Mutating a minibinder against the iliA DH domain

The target is the PKS/mFAS DH domain of the hybrid PKS-NRPS synthetase iliA from Neonectria sp.

Target sequence: HELLGRRTPDDNDHELRWRNVLKLSEMPWVRGHEVLDEVLLPGAAYVSIAVEAGKHLATSTGKSVRLIDVENVDILRPVVVPDNQEGVETLFTAHILSSSPSEGVLRARFSYYICNDQSSGSMVHTCSGDLVVHLGADSESGDLLPPRDAVPPNLVNIDGERVYKMFEGIDLKYSGVFRSIADSKRCLNYATATGVWPEGSLSNDYGVHPAMLDVAFQTLFIARAHPASRQITSALLPSHIDRVRVSPSVQILQPEGGGDIKAAFESWVVGQTATSLTGDLNVYDAETGKTFLQVEGLATNMVGEQDAS

Starting binder sequence: DEEEEEALEEYKALIIAVAESDELSEAMKQKNLNDIKKQMVQDLPGYTEEQIQKIIDNLYEEYG

In silico complex, binder last:
């Protein structure tokens, strides 16, 4: 897998390990995620990587996946993906906490590491979290996540060009598949949007594509402020997520009959300070209306600051 | 300043959307307007709270 990498021969039934080398030449879509003039691995990528590991864990059981939860995600520092031949060496570990396939649940603790300096041989811990895989077939009702509620009646339209201009003003330079908000609206502390991707522009080798989830995170800024707000003065990056719950049966990356990939987003501001923004988000398949994923407790913080709480 | 006046126009749009709503109860309209006011006080340092309340009251009377 292009992000998770390959299993290593030194792992075991209690701790699975994947190694990779991240190179922009092999993942050109990552170039669209630029922060403070550096290409950074999106915080959404950790959720995508964990989901792929969860799907891998389920393969040995012979059962289908009902839901995947990625919980208590701590994102400890940014990861620069340099435009060079060496790339960034990575290690993903999944420590198996419990495996009860007969009870339909697999639980693991995951960690992600990078090597920035080959001379030291040291790996730097950049992310950790919990992974819960719910096994079994879908219920007869079909939908595993709550349907979308009625939207607030007092929404105003927000011009997408102004949104991305605001991001540029705070050193968040989105391009390519990361610049995909098509139709956005807000009221105080709430936003809706649609994301549109040309057919074939998002790889379907993902359970959750990092660019789609990153666009969901972008809508939290729309829920918080307009471009002239003085409440967001610098880039905010994900630092923690309480839970992402994913329904793999919603095949949002493979629309029936082909064509463009379309997602609908909702976001709610839960809290804010001068240097932080916290909220909840949902992603829906825009064609079917089915709920693809829910994000609870996304915390974002100013680059270079540690959350002192 | 120009950014502050642009922010004010964005807030006016939010106030008008609340005022014009046929679906929000009066209690919910007043709650939304009070929440908007609190954020305007933070975002518009060139305006006093009294000036902001007057802007809200005038727009609510015109569009509500």
């Amino acid at each position: 897998h292009e992000l998770l990498g390959r299993r290593t021969p030194d792992d075991n039934d209690h701790e699975l390990r994947w190694r990779n080398v991240l190179k922009l030449s092999e993942m050109p879509w990552v170039r669209g995620h630029e922060v403070l003039d550096e290409v950074l691995l999106p915080g959404a990528a950790y959720v995508s990587i964990a989901v792929e590991a969860g799907k891998h864990l389920a393969t040995s059981t012979g059962k289908s996946v009902r839901l995947i939860d990625v919980e208590n995600v701590d994102i400890l520092r940014p990861v620069v993906v340099p435009d060079n031949q060496e790339g960034v060496e990575t290690l993903f570990t999944a420590h198996i906490l419990s495996s009860s396939p007969s009870e339909g649940v697999l639980r693991a603790r995951f960690s992600y590491y990078i090597c920035n300096d080959q001379s030291s041989g040291s790996m730097v811990h950049t992310c950790s979290g919990d992974l819960v895989v719910h096994l079994g077939a879908d219920s007869e009702s079909g939908d595993l996540l709550p349907p979308r509620d009625a939207v607030p009646p007092n929404l105003v339209n927000i011009d997408g060009e102004r949104v991305y201009k605001m991001f540029e003003g705070i050193d968040l330079k989105y391009s390519g598949v990361f610049r995909s908000i098509a139709d956005s609206k807000r009221c105080l502390n709430y936003a809706t949007a649609t994301g549109v991707w040309p057919e074939g522009s998002l790889s379907n080798d993902y359970g959750v594509h990092p660019a789609m989830l990153d666009v969901a995170f972008q809508t939290l800024f729309i829920a918080r402020a307009h471009p002239a707000s003085r409440q967001i003065t610098s880039a905010l990056l994900p630092s923690h997520i309480d839970r992402v719950r994913v329904s793999p049966s919603v095949q949002i990356l493979q629309p029936e009959g082909g064509g463009d990939i379309k997602a609908a987003f909702e976001s709610w501001v839960v809290g804010q300070t001068a240097t932080s923004l916290t909220g909840d988000l949902n992603v829906y398949d825009a064609e079917t209306g089915k709920t693809f994923l829910q994000v609870e407790g996304l915390a974002t913080n100013m680059v270079g600051e540690q959350d002192a709480s | 300043d120009e950014e502050e006046e642009e922010a004010l126009e964005e807030y006016k749009a939010l106030i008008i959307a609340v005022a014009e709503s046929d679906e929000l109860s009066e209690a919910m309209k007043q709650k939304n307007l009070n929440d908007i006011k609190k954020q305007m006080v933070q975002d518009l340092p060139g305006y006093t709270e009294e000036q902001i309340q007057k802007i809200i009251d005038n727009l609510y009377e015109e569009y509500g």

All structures and binding effects described here are predicted by computer, and none has been measured.

The first mutant has glycine in place of Ala17, which sits in the binder's first helix against target Asn154. The mutation is predicted to be very harmful, and the starting design remains the running best. No reliable binding pose emerges, perhaps because glycine both removes a packing methyl group and loosens the helix.

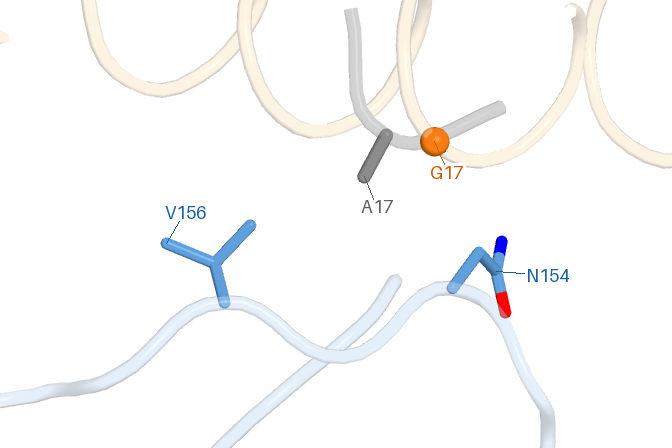
Glycine (orange) replaces binder Ala17 (gray) near target Asn154 and Val156 (blue). Dashes in these pictures mark polar contacts in a single prediction; some don't hold up in repeat predictions, and the text doesn't count them.

The next mutant has serine in place of Asp1, which forms a salt bridge with target Arg230, and lysine in place of Gln42, a second-helix residue that grazes target Gln231. Predicted binding is improved, and both mutations enter the running best. Neither new residue holds a steady contact, but binder Ala7 now rests on target Gln231. The benefit may be indirect and cannot be assigned to either mutation alone.

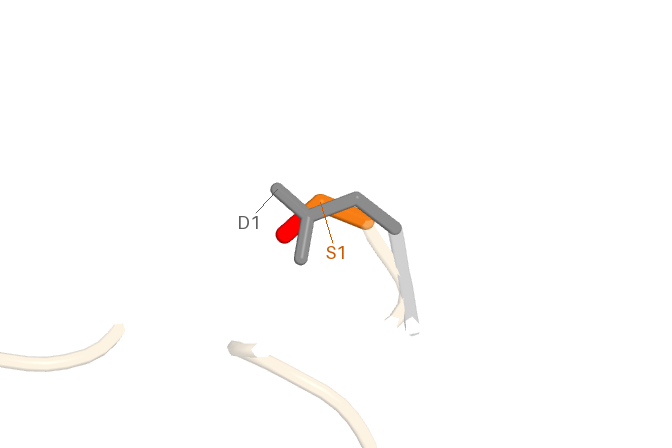
Serine replaces binder Asp1, with the old binder overlaid on the new pose and no target residue nearby.

Glutamine is then tried in place of Glu23, a binder loop residue lying against target Pro153. Predicted binding is much weaker, so glutamate stays. Glutamine still touches the proline, while binder Asp43 loses its packing on target Gln231. The negative charge may matter, but the local contacts do not explain the loss.

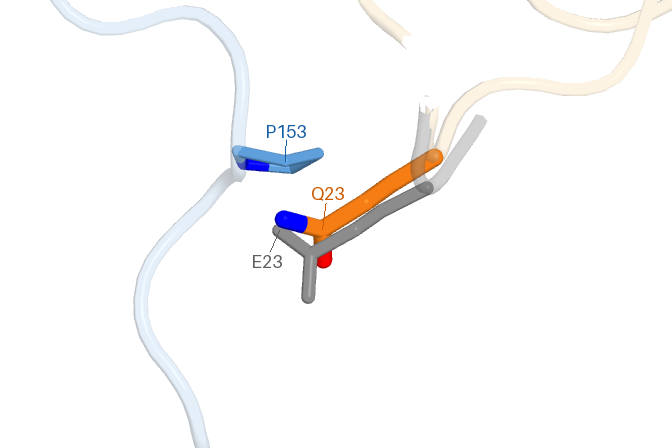
Glutamine replaces binder Glu23 beside target Pro153.

Another mutant combines lysine in place of first-helix Glu3, which touches target Arg230, with serine in place of second-helix Asp43, which pairs with target Arg224 and touches Gln231. Together they are predicted to be very damaging and are dropped. No dependable pose is found. Both remove negative charge near target arginines, a plausible shared cause.

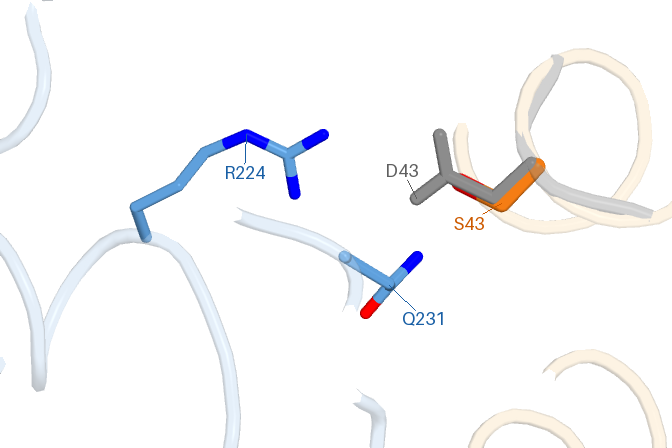
Serine replaces binder Asp43 near target Arg224 and Gln231, overlaid on the earlier pose.

Proline goes in place of Asn32, a second-helix residue that only brushes target Asn154. This is predicted to destabilize the complex greatly and is not kept. The light contact persists, but binder Ala7 and Leu24 lose their packing on target Gln231 and Asn154, respectively. Proline cannot donate a backbone hydrogen bond and probably distorts the helix.

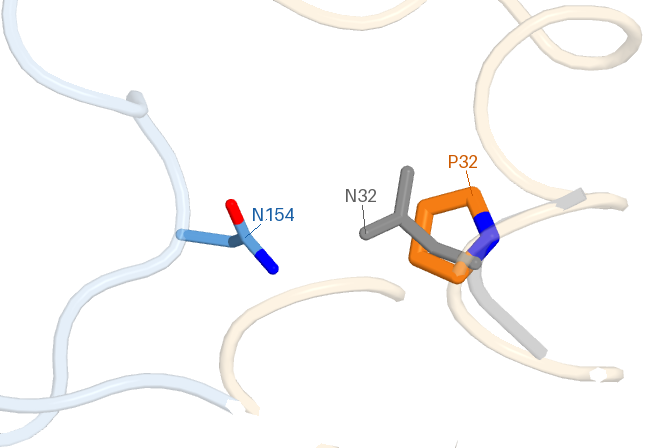
Proline replaces binder Asn32 near target Asn154.

Next comes glutamate in place of Leu14, which reaches from the first helix to target Val156 and Cys187. Predicted binding is sharply reduced, so leucine stays. Glutamate keeps the Val156 contact, forms a salt bridge with target Arg186 and hydrogen-bonds to His226. However, the Cys187 contact is lost, and binder Ile36 and Asp43 part from target Leu188 and Arg224. New polar bonds apparently cannot repay the cost of placing a charge on a nonpolar patch.

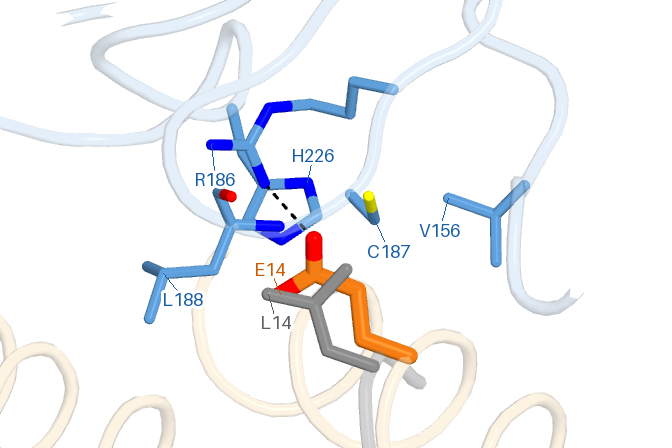
Glutamate replaces binder Leu14 among target Val156, Arg186, Cys187, Leu188 and His226.

The following mutant has glutamate in place of Gln39, which lies in the second helix against target Leu188. It is predicted to stabilize the complex and becomes the running best. Glu39 forms a salt bridge with target Arg224 and a hydrogen bond with Gln231, while binder Asp43 gives up its own bridge to that arginine. Binder Glu10 also pairs with target Arg162, and binder Tyr11 engages target His226 and Gln231. Glutamate probably suits the site because it adds a complementary charge with little change in shape.

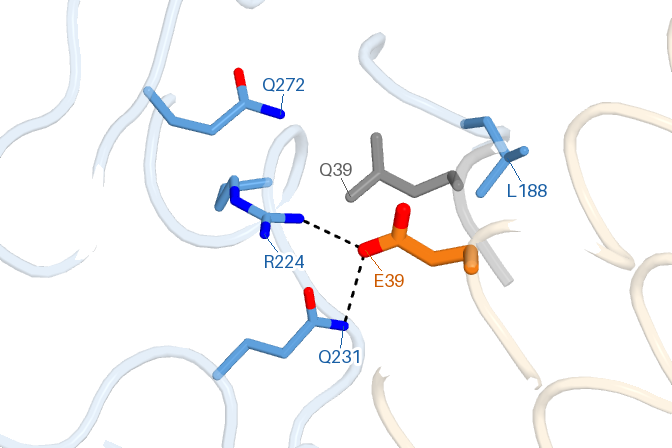
Glutamate replaces binder Gln39 near target Leu188, Arg224, Gln231 and Gln272.

Asparagine is tried in place of Tyr11, the first-helix residue now touching target His226 and hydrogen-bonded to Gln231. Predicted binding is essentially unchanged, and the running best keeps tyrosine. Asparagine scarcely reaches His226, and binder Asp43 loses contacts with target Ser229, Arg230 and Gln231. Contacts that look useful in a model may thus contribute little overall.

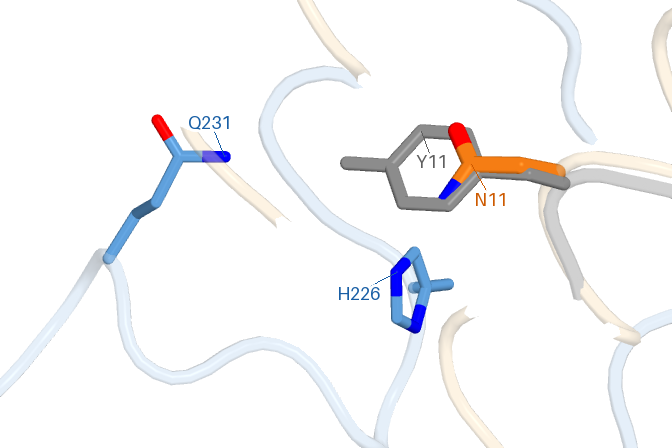
Asparagine replaces binder Tyr11 near target His226 and Gln231.

Two first-helix mutations follow: lysine in place of Ala7, which skims target His226 and Ala228, and serine in place of Ala17, which rests on target Asn154. The pair is predicted to be highly damaging, and both alanines stay. The binder finds no convincing pose. Lysine may be repelled by this arginine-rich site, or serine may weaken the helix, but the effects cannot be separated.

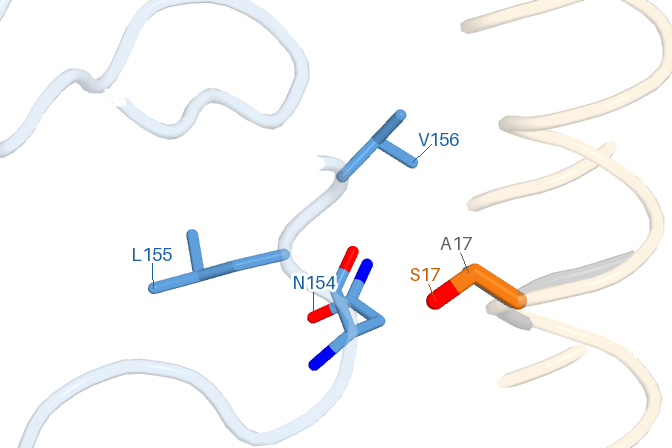
Serine replaces binder Ala17 near target Asn154, Leu155 and Val156, overlaid on the earlier pose.

The next mutant has methionine in place of Leu14, the partner of target Val156 and Cys187, and glutamine in place of Glu39, which bonds to target Arg224 and Gln231. Predicted binding is far weaker, and neither is kept. The pose is too uncertain to give contacts. Restoring glutamine undoes an earlier gain, and flexible methionine may fit less snugly than leucine.

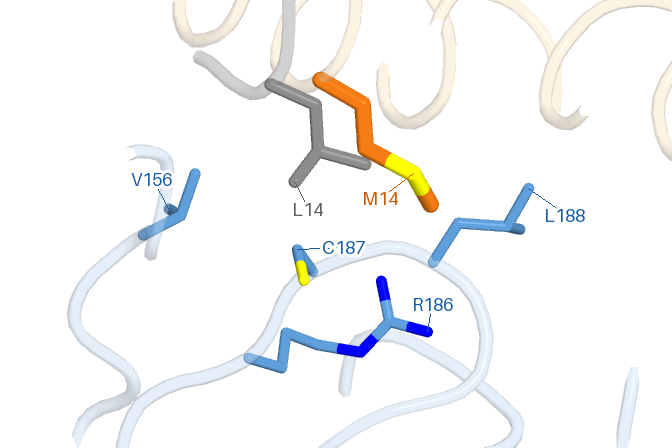
Methionine replaces binder Leu14 near target Val156, Arg186, Cys187 and Leu188.

Histidine goes in place of Glu10, a first-helix residue that forms a salt bridge with target Arg162 and touches His226. The mutation is predicted to be advantageous and joins the running best. His10 lies against target Val156, Arg186 and His226 and hydrogen-bonds to Arg186. Binder Glu6 gains contact with target His226, while binder Tyr11 loses its hold there and on Gln231. A ring that both packs and hydrogen-bonds seems to be worth more here than the salt bridge.

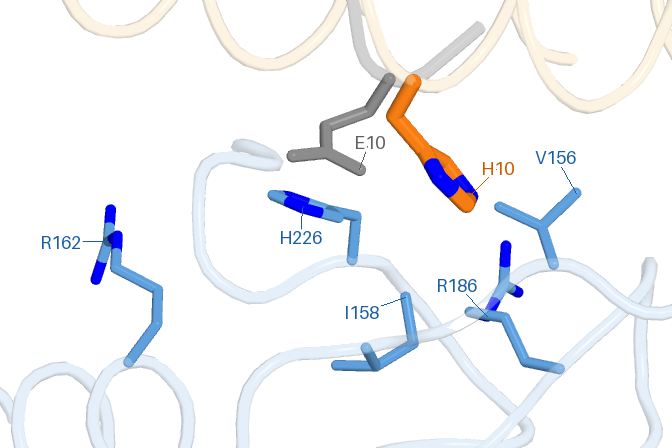
Histidine replaces binder Glu10 among target Val156, Ile158, Arg162, Arg186 and His226.

Glutamine in place of Ala7, which now rests on target Ala228, is combined with serine in place of Glu23, the loop neighbor of target Pro153. Predicted binding is reduced, and the pair is dropped. Gln7 hydrogen-bonds to the backbone of target Ala228 and touches Ser229, while Ser23 keeps the proline contact. Binder Asp43 shifts from target Ser229 and Arg230 to Gln231. That shift may be costly, as may losing the charge at position 23 again.

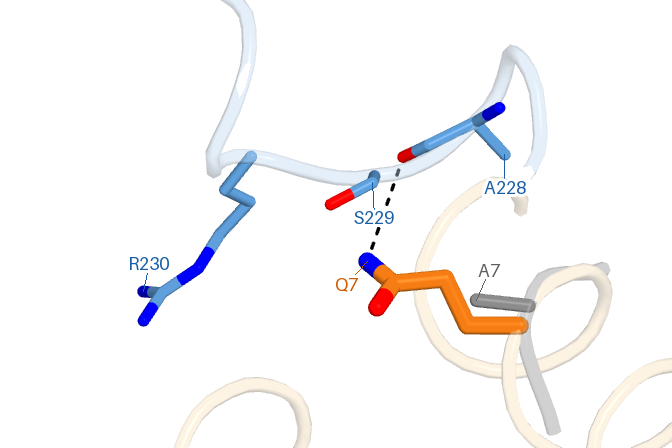
Glutamine replaces binder Ala7 beside target Ala228, Ser229 and Arg230.

Phenylalanine is tried in place of Leu14, against target Val156 and Cys187. It is predicted to be very harmful, so leucine remains. The ring keeps both contacts and adds target Leu188, but binder Ala7 leaves target Ala228. The bulkier side chain may keep the helix from seating properly, so being nonpolar appears insufficient.

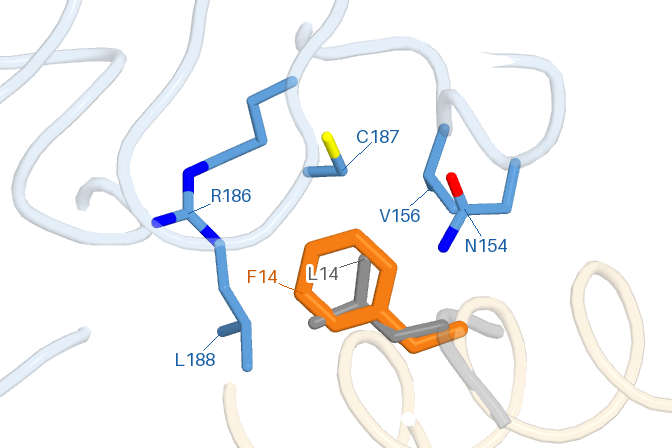
Phenylalanine replaces binder Leu14 among target Asn154, Val156, Arg186, Cys187 and Leu188.

Another mutant has lysine in place of Glu6 and methionine in place of Glu39. First-helix Glu6 pairs with target Arg162 and touches His226 and Ala228, while Glu39 pairs with target Arg224 and touches Leu188. The mutations are predicted to destabilize the complex severely and are discarded. No trustworthy pose results, probably because both salt bridges are removed and lysine brings a like charge toward an arginine.

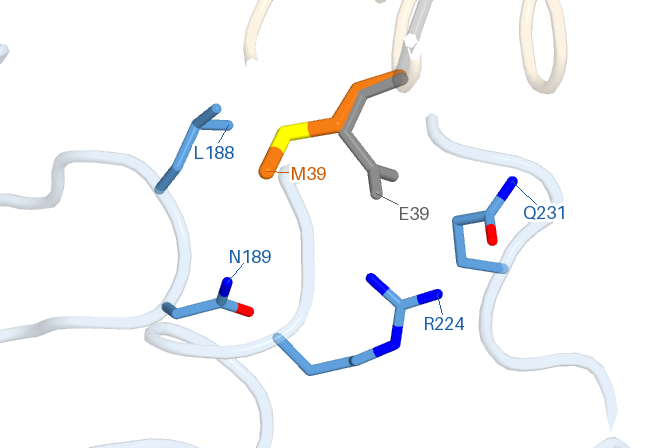
Methionine replaces binder Glu39 near target Leu188, Asn189, Arg224 and Gln231, overlaid on the earlier pose.

Proline then goes in place of Leu24, a binder loop residue covering target Pro153 and Asn154. Predicted binding is weaker, and leucine is retained. Proline makes no lasting contact, and binder Ala7 comes away from target Ala228. The short, rigid ring likely lacks leucine's reach and may reshape the loop.

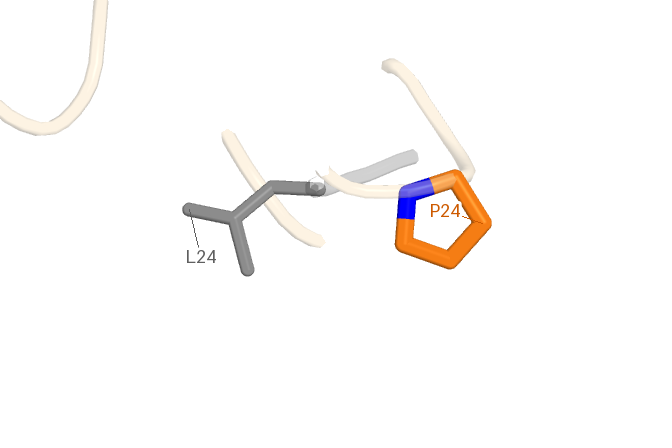
Proline replaces binder Leu24, with the old binder overlaid on the new pose and no target residue nearby.

Histidine is tried in place of Ala17, beside target Asn154. Predicted binding is greatly reduced, so alanine stays. Histidine hydrogen-bonds to the backbone of target Pro153 and touches Asn154, Leu155 and Cys187, yet binder Ala7 and Leu24 lose target Ala228 and Asn154. Taken with the glycine result, this suggests a close fit suited to a small, helix-favoring residue.

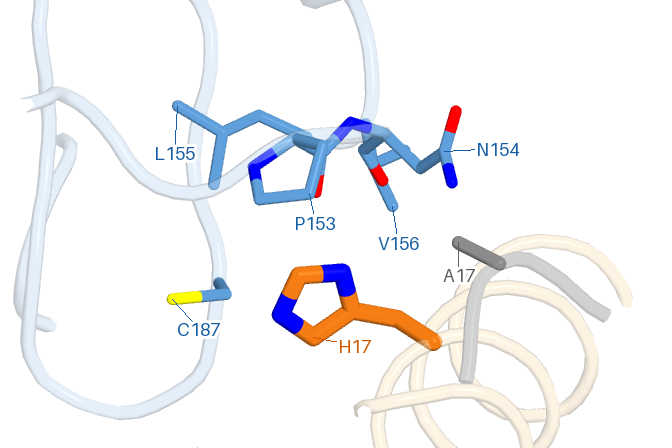
Histidine replaces binder Ala17 among target Pro153, Asn154, Leu155, Val156 and Cys187.

Alanine goes in place of Leu14, again at target Val156 and Cys187. The mutation is predicted to be harmful and is not adopted. Alanine hardly reaches Val156, and contacts rearrange along the helix, with binder His10 also leaving that valine. Leucine seems to fill a space for which alanine is too small and phenylalanine too large.

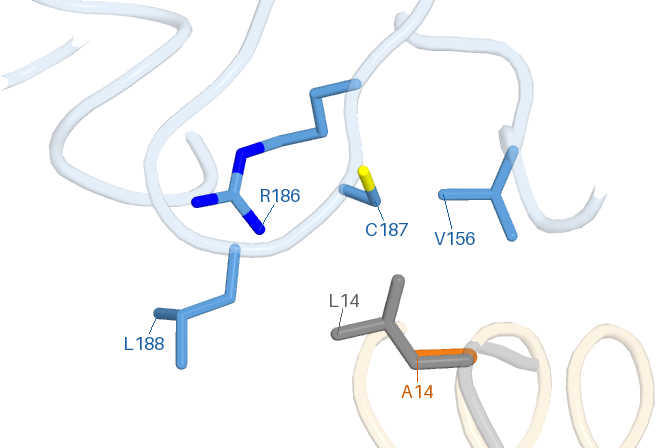
Alanine replaces binder Leu14 near target Val156, Arg186, Cys187 and Leu188.

The best design overall has serine in place of Asp1, histidine in place of Glu10, glutamate in place of Gln39 and lysine in place of Gln42. Its predicted binding is much stronger than that of the starting design, and its interface is modelled with confidence.

Final binder sequence: SEEEEEALEHYKALIIAVAESDELSEAMKQKNLNDIKKEMVKDLPGYTEEQIQKIIDNLYEEYG

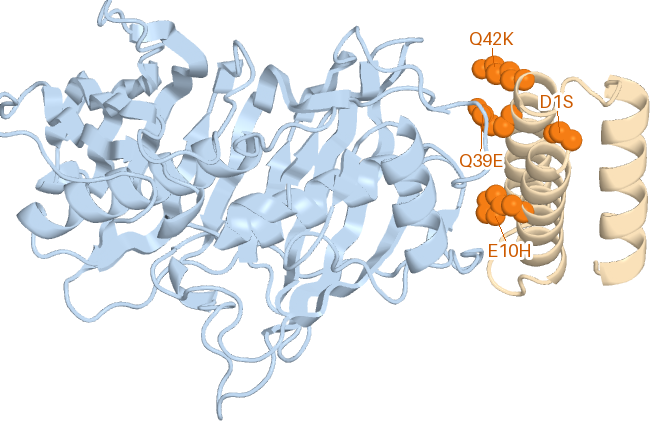
The final complex shows the target in pale blue, the binder in pale orange and the mutated side chains as orange spheres.

For this target, the predictions favor closely fitted nonpolar side chains on the binder: Leu14 on target Val156 and Cys187, small Ala17 on target Asn154, and Leu24 over target Pro153 and Asn154. Around these they favor histidine at binder position 10, packing and hydrogen-bonding at target Arg186, and glutamate at 39, facing target Arg224. They also favor keeping binder Glu23 and, on the weaker evidence of paired mutations, the acidic Glu6 and Asp43. They disfavor resizing or charging position 14, resizing 17, placing proline at 24 or 32, and turning acidic residues into lysine near the target's arginines. Added contacts are no guarantee of stronger predicted binding when they come at the expense of the fit elsewhere.